Mutations in an antibody Fv against protein adenylyltransferase

The target was protein adenylyltransferase: MLTREKIIQKLREELPFLKKEFGVKSIGIFGSYTKGTQSKDSDIDLIIEFEKPIGLAFMDLASYVEELLGKKVDILTPEGIKSIRVNKIAKDIKKSVIYV

The starting Fv, numbered sequentially along each chain, was: VH: QVQLVESGGGVVRPGRSLRLSCAASGFTFSEYSMNWVRQAPGKGLEWVAYIRMHVSLKYYRDSVKGRFTISRDDSKNTLYLQMNSLRTEDTAVYYCAREGKPNNRRNPYDEGMDVWGLGTTVTVSS VL: DIVMTQSPLSLSVTPGEPASISCRSSQSVLLSDGNNYLDWYLQKPGHSPQLLIYLASNRFSGVPDRFSGSGSGTEYTLKISRVEAEDVGVYYCMQSGTFPYTFGQGTKLEIK

Co-folded model of the target and the binder:
Amino acid sequence: MLTREKIIQKLREELPFLKKEFGVKSIGIFGSYTKGTQSKDSDIDLIIEFEKPIGLAFMDLASYVEELLGKKVDILTPEGIKSIRVNKIAKDIKKSVIYV
Amino acid sequence: QVQLVESGGGVVRPGRSLRLSCAASGFTFSEYSMNWVRQAPGKGLEWVAYIRMHVSLKYYRDSVKGRFTISRDDSKNTLYLQMNSLRTEDTAVYYCAREGKPNNRRNPYDEGMDVWGLGTTVTVSS
Amino acid sequence: DIVMTQSPLSLSVTPGEPASISCRSSQSVLLSDGNNYLDWYLQKPGHSPQLLIYLASNRFSGVPDRFSGSGSGTEYTLKISRVEAEDVGVYYCMQSGTFPYTFGQGTKLEIK
């Protein structure tokens, strides 16, 4: 099973390329993998900040990271967190994030 | 003993196909991104295609998109270039080249194309 | 595509004298990560290209210290402090900041 530590390691090794190619500013993980409650069916929850909006290349980034990690990913942006209507959920995400 | 050896070049008529191979030895091939670069007779260098390590990310120069396919087989330590619908302007020596990796912690970024093969010649003529 | 323009396209140099080759890009190859994605290659007569300088100013392993690279943004320079006979060949700059990677036209260096 892919562990939190291995996810962080893979993302850290790729971060220079992700910054160069996709304009990534920062990547964090949150959700079940940071809490240790993941199953082998769990998606990997990521928060990704960009230097500027990347448009359609967002799908290419998602595909890249899914292929790198061998699992489906759910990607939030800081803007996406602001649109969460349930304030407790937004606060819980911010508390659990581990930045790479 | 890091080495790249291209093969599969030849003389073909326009519209035909060739597959180039690049055999890697002396390093862990699966850990490196790879490029094809070509050089027409008497001309400069021209980048052709790139394939990322670990994932299936590929890039091509516009003039070969839809005709050429870069691929790799990490179990055979081999890079490929499938060239379909060949044109006379594809005539060149084709080099495979390795994208260099950081060799110390102070430079986490890739180090240019650090290893090149000897090249294989493709001639497309009537 | 980023167009890379080298100047001069040909140099004839007396052994022991310095040489300077410039490379201009049609748009900046200094990316937000702070790196200038500009490499220099030498192709000696009858040989494959070889890496000299990566990320504008880093000398590749085994390259003599008489070679140095500098520049930022859209303007880059390769300098050879004292040209030797073994430096004969064609020098290429290449940008790797944006796909497609693009080379300059090449600069042929000869000995007078």

Every structure and binding effect described here was predicted by computation rather than measured.

We began with heavy V55A + light F99D. Heavy Val55 had nestled against the target's Tyr64, Glu67 and Leu68, and light Phe99 against its Glu21. Predicted binding strength seemed lower than for the starting design, which stayed our baseline. The variant had no reliable pose, but alanine probably left a gap, and aspartate may have repelled Glu21.

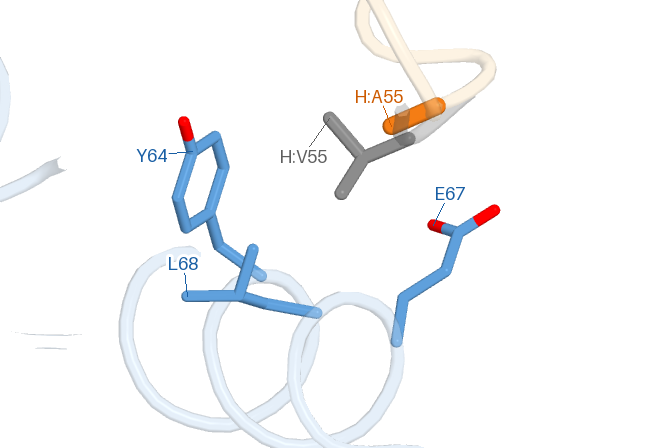
Heavy V55A is overlaid on the earlier pose, with the old side chain gray, the new one orange, and target Tyr64, Glu67 and Leu68 blue. In every panel, a dashed line is a polar contact in that particular model; the description keeps to bonds found in a majority of the models.

The next step was heavy M53H + V55I. Met53 had grazed target Glu14, while Val55 sat on that same helical patch. The computed verdict was a probable impairment, with no dependable pose to inspect. Isoleucine may have crowded the patch, though the histidine could equally have been responsible.

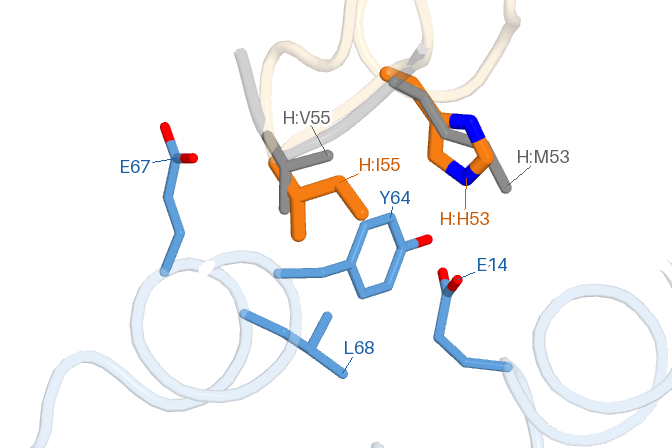
Heavy M53H + V55I is overlaid on the earlier pose beside target Glu14, Tyr64, Glu67 and Leu68.

Heavy Y50W + Y59W enlarged two aromatic residues. Tyr50 had brushed target Phe17, and Tyr59 had hydrogen-bonded to target Glu21. With these mutations, the modelled association seemed to deteriorate. The pose was uncertain, but the tryptophans may have been too bulky, and position 59 lost its hydroxyl.

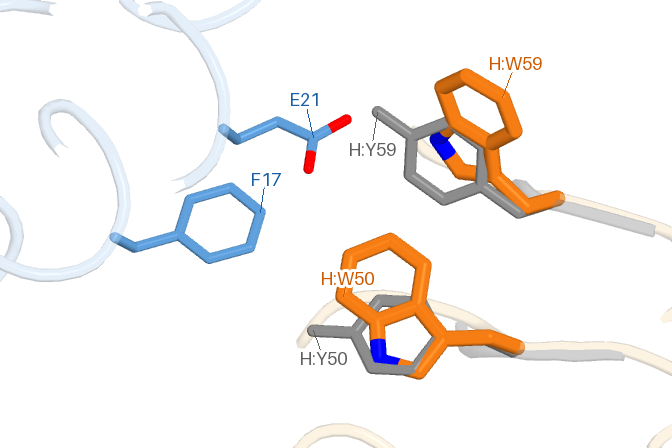
Heavy Y50W + Y59W is overlaid on the earlier pose beside target Phe17 and Glu21.

Light D33L + Y37D changed the surroundings of target Lys20, which Asp33 had skimmed and Tyr37 had leaned against. Predicted binding came out weaker than for the baseline, still the starting design. No trustworthy pose emerged. An aromatic ring can support a lysine's long hydrocarbon stem, and aspartate may have been a poor substitute.

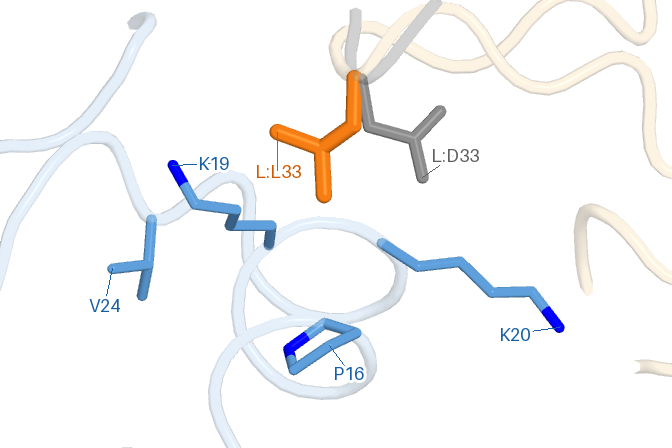
Light D33L is overlaid on the earlier pose beside target Pro16, Lys19, Lys20 and Val24.

Then came heavy Y109G + light G97L, one mutation in each CDR3. Heavy Tyr109 had rested on target Pro16, and light Gly97 had only just reached target Lys20. The prediction was a probable improvement, and the pair entered the baseline.

Light Leu97 now lay against Lys20, while heavy Gly109 made no lasting contact. Salt bridges appeared from heavy Lys101 to target Glu13 and from heavy Asp110 to Lys20, although heavy Glu31 came near the like charge of Glu13. Leucine may have added useful packing, or glycine may have let CDR-H3 settle differently.

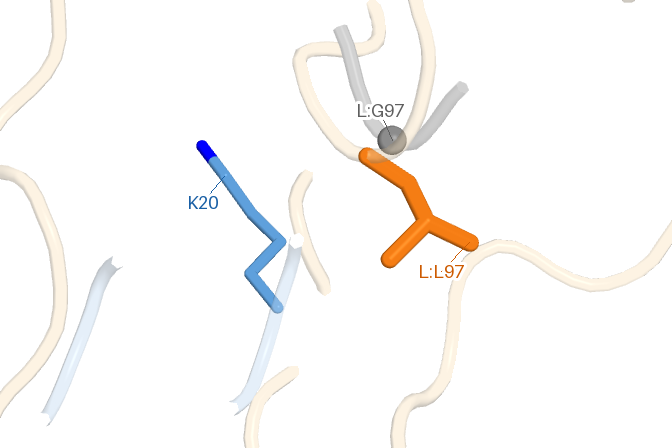
Light G97L is shown with target Lys20.

From there we tried heavy R52S + light Y37E. Heavy Arg52 had formed a salt bridge with the target's Glu14, pressed on its Phe17 and hydrogen-bonded to its Tyr64; light Tyr37 had supported its Lys20. The modelled association seemed to deteriorate sharply, leaving no credible pose. Serine was probably too short for any of the arginine's jobs, and losing the tyrosine ring may have added to the cost.

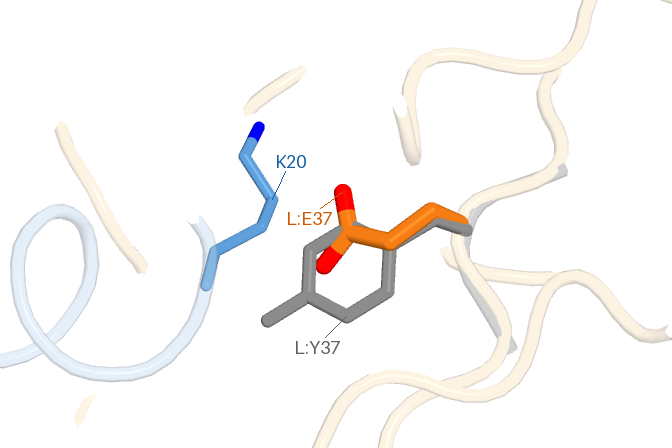
Light Y37E is overlaid on the earlier pose beside target Lys20.

Heavy S56M + light L31N followed. Heavy Ser56 had made hydrogen bonds to target Glu67, including a backbone bond, and light Leu31 had lain across target Lys19 and Lys20. Predicted binding strength seemed far lower than for the baseline. Without a settled pose, we could only infer that methionine removed a useful hydroxyl, that asparagine removed useful nonpolar surface, or both.

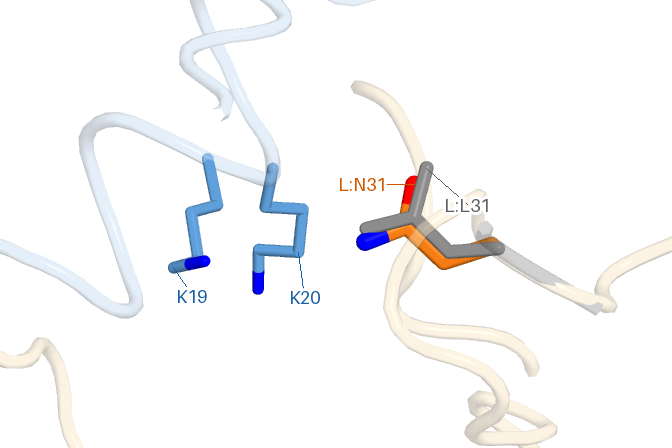
Light L31N is overlaid on the earlier pose beside target Lys19 and Lys20.

Heavy H54F + light L31S replaced that same leucine, along with a histidine that had lightly touched target Glu13, Glu14 and Leu68. The computed result was a probable impairment, and a large one. The variant could not be placed reliably. A second polar replacement cast suspicion on light position 31, although neither had been tested alone.

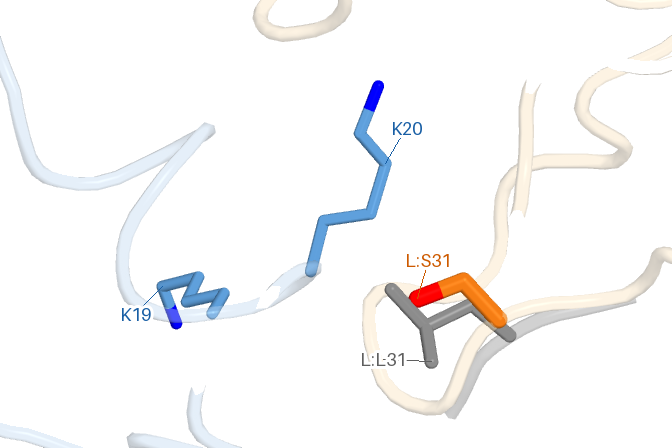
Light L31S is overlaid on the earlier pose beside target Lys19 and Lys20.

Next was heavy K101H + light S32K. Heavy Lys101 had paired with the charge of target Glu13, and light Ser32 had sat against Glu51 in a target loop. The predicted association seemed to weaken greatly, and no convincing pose remained. Histidine, usually neutral, probably gave up the salt bridge, while lysine may have been too long for the serine's place despite the nearby acid.

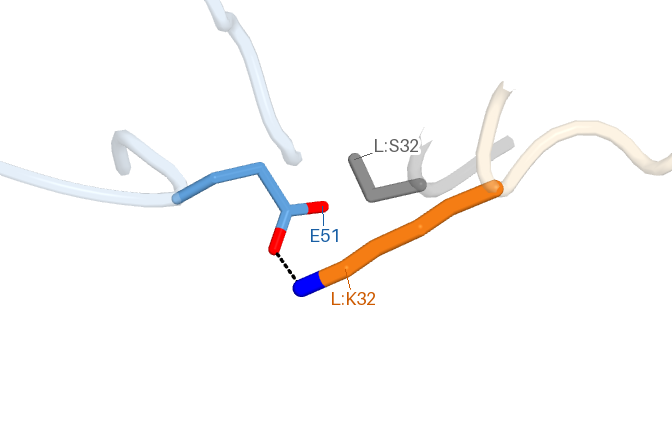
Light S32K is shown with target Glu51.

Heavy D110Y was a single mutation, replacing the aspartate that had formed a salt bridge with target Lys20. Predicted binding strength seemed higher than for the baseline, so it was carried forward.

Tyr110 found no steady partner on the target. Heavy Tyr59 gained packing against target Glu21, but heavy Lys101 lost its bridge to Glu13, and light Leu97 lost its packing on Lys20. These contacts did not readily explain the gain.

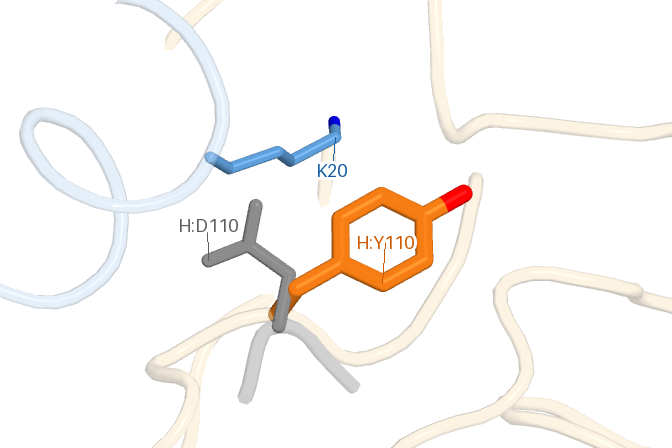
Heavy D110Y is shown with target Lys20.

We then came to heavy M53R + R106E. Met53 still only grazed target Glu14, and Arg106 had no consistent target contact. The pair was predicted to be a probable improvement and joined the baseline.

Arg53 made a salt bridge with Glu14 and a hydrogen bond to the backbone of target Glu13, while Glu106 remained unengaged. A long, positive side chain plausibly suited this acidic stretch of helix better than methionine or the earlier histidine, though an indirect effect of Glu106 could not be excluded.

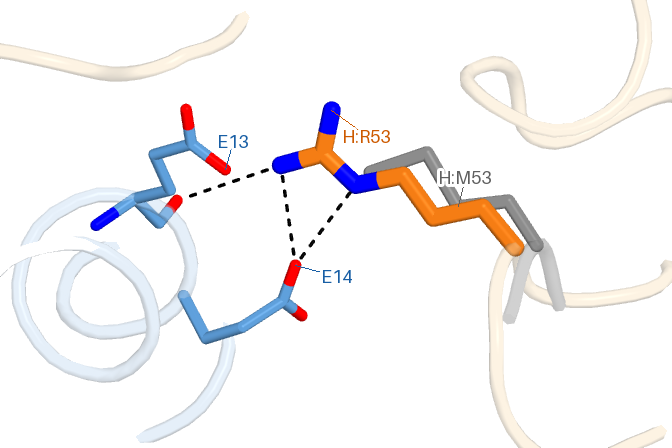
Heavy M53R is shown with target Glu13 and Glu14.

Heavy Y59F + light Y101H altered two tyrosines. The heavy one had both hydrogen-bonded to and rested on target Glu21, and the light one had brushed target Lys20. The modelled association seemed to hold, and the baseline was left unchanged. Heavy Phe59 kept the packing without the hydrogen bond, and light His101 had no stable contact. At heavy 59, the ring apparently mattered more than the hydroxyl.

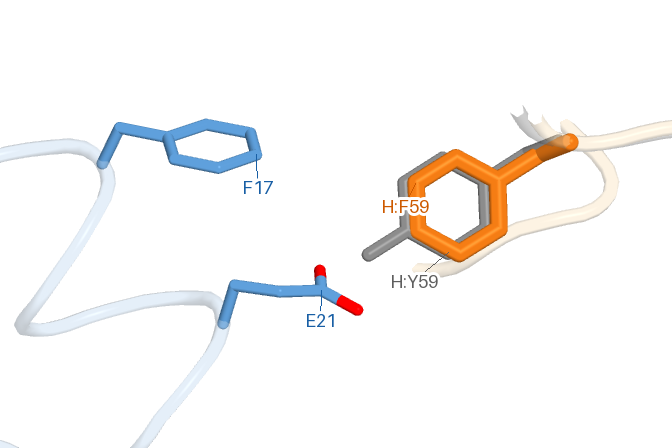
Heavy Y59F is shown with target Phe17 and Glu21.

Heavy V55L + light L31N revisited the valine on target Tyr64, Glu67 and Leu68 and the leucine on target Lys20. Predicted binding fell far below that of the baseline, with no reliable pose. Leucine may have overfilled the valine's space, but light L31N had already featured in a large loss and might have accounted for this one.

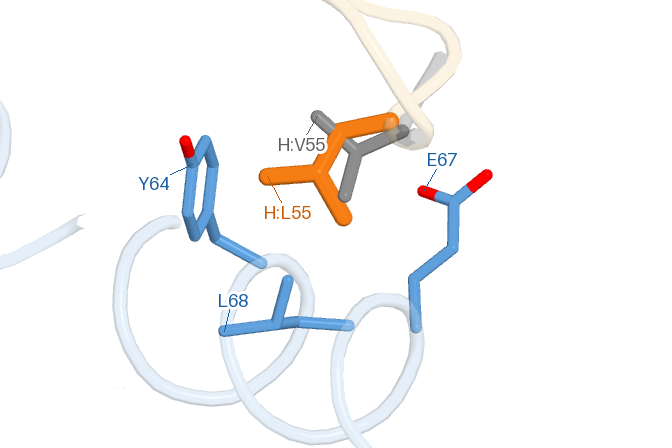
Heavy V55L is overlaid on the earlier pose beside target Tyr64, Glu67 and Leu68.

Another step combined heavy H54F + V55T. By now His54 rested on target Leu68, next to Val55 on its usual patch. The computed outcome was a probable impairment, and the pair was set aside. Phe54 maintained the contact with Leu68, whereas Thr55 reached only Tyr64 and Glu67; heavy Glu31 also left the vicinity of target Glu13. Threonine resembles valine in shape, so trading a methyl for a hydroxyl was a plausible cause.

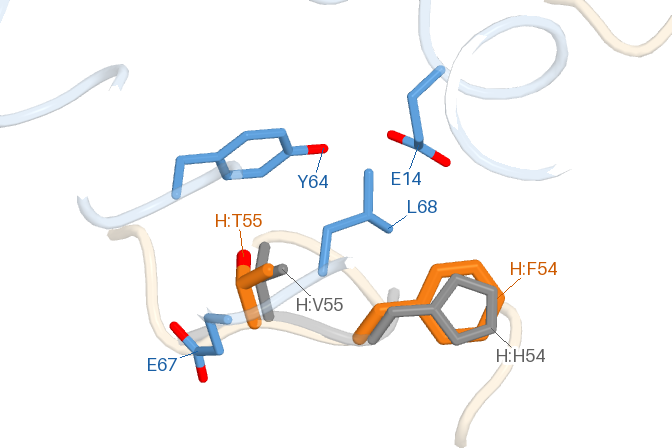
Heavy H54F + V55T is shown with target Glu14, Tyr64, Glu67 and Leu68.

Heavy H54F + R105P again replaced the histidine on target Leu68, this time along with a CDR-H3 arginine that had no steady target contact. The predicted association seemed to improve, and both mutations were kept.

Phe54 lay against target Glu14 as well as Leu68, and Pro105 just touched target Glu13. Light Tyr101 gained a hydrogen bond to target Lys20, and heavy Glu31 no longer sat close to Glu13. The larger ring may have fitted better, or proline may have steadied the loop. Either way, the earlier losses involving H54F now looked more likely to have come from its partners.

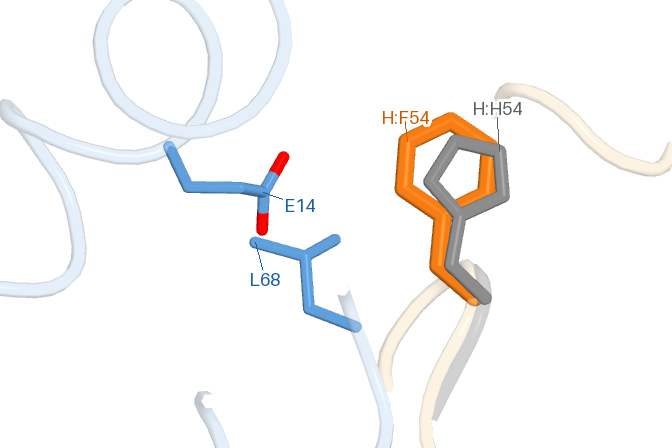
Heavy H54F is shown with target Glu14 and Leu68.

Heavy V55T + light Y37D put polar groups in place of the valine on the target's Tyr64 patch and the ring against its Lys20. Predicted binding strength seemed far lower than for the baseline.

Light Asp37 did form a salt bridge with Lys20, but heavy Thr55 merely skimmed target Glu67. Packing also disappeared between heavy Phe54 and target Glu14, heavy Pro108 and target Glu13, and light Phe99 and target Glu21. The new charge pair apparently could not make up for a looser fit across the interface.

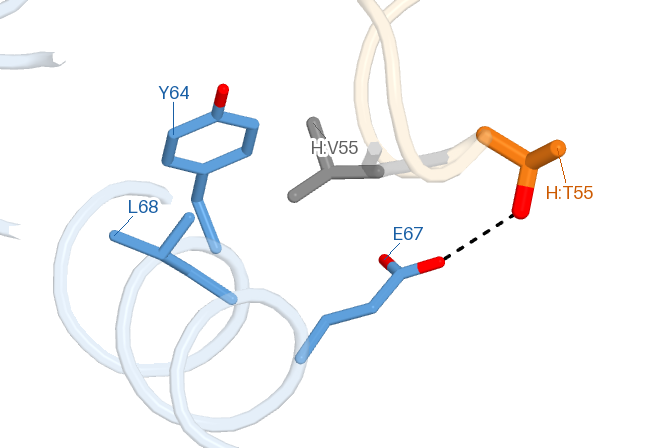
Heavy V55T is shown with target Tyr64, Glu67 and Leu68.

The best design overall carried heavy M53R + H54F + R105P + R106E + Y109G + D110Y and light G97L. It was predicted to bind far better than the start, with a confidently modelled interface.

Its sequence was: VH: QVQLVESGGGVVRPGRSLRLSCAASGFTFSEYSMNWVRQAPGKGLEWVAYIRRFVSLKYYRDSVKGRFTISRDDSKNTLYLQMNSLRTEDTAVYYCAREGKPNNPENPGYEGMDVWGLGTTVTVSS VL: DIVMTQSPLSLSVTPGEPASISCRSSQSVLLSDGNNYLDWYLQKPGHSPQLLIYLASNRFSGVPDRFSGSGSGTEYTLKISRVEAEDVGVYYCMQSLTFPYTFGQGTKLEIK

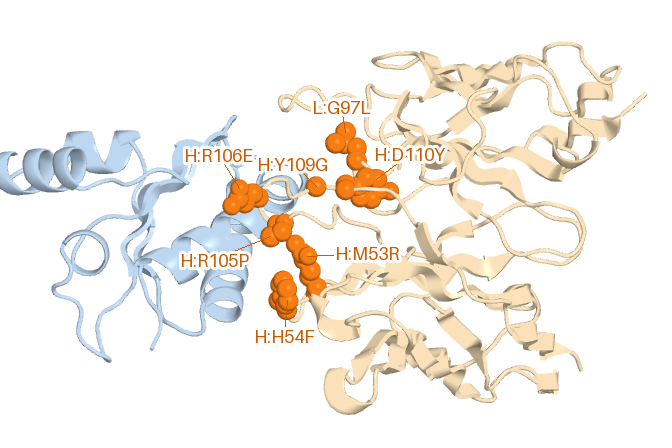
The whole final complex is shown with the target pale blue, the binder pale orange, and side chains that differ from the start as orange spheres.

So what did this target want? The predictions favored an interface built around CDR-H2 of the heavy chain. Arginines at 52 and 53 met target Glu14, while hydrophobic Phe54, Val55 and Leu57 covered target Phe17, Tyr64 and Leu68. A small hydrogen-bonding serine at 56 met target Glu67, and a tyrosine or phenylalanine ring at 59 rested on target Glu21. From CDR-H3, Pro108 added packing on target Glu13.

On the light chain, they favored surrounding target Lys20 with packing from Leu31 and Tyr37 and hydrogen bonds from Ser96 and Tyr101, flanked by aromatic Phe99 on target Glu21 and small Ser32 at target Glu51.

They disfavored variants that shortened heavy Arg52, changed the size or polarity of heavy Val55, or added bulk at heavy 50, 56 and 59. The same went for polar residues at light 31, lysine at light 32, and acids at light 37 or 99. All of those warnings came from paired mutations, so the firmest were the ones that recurred: keep heavy Val55, light Leu31 and light Tyr37.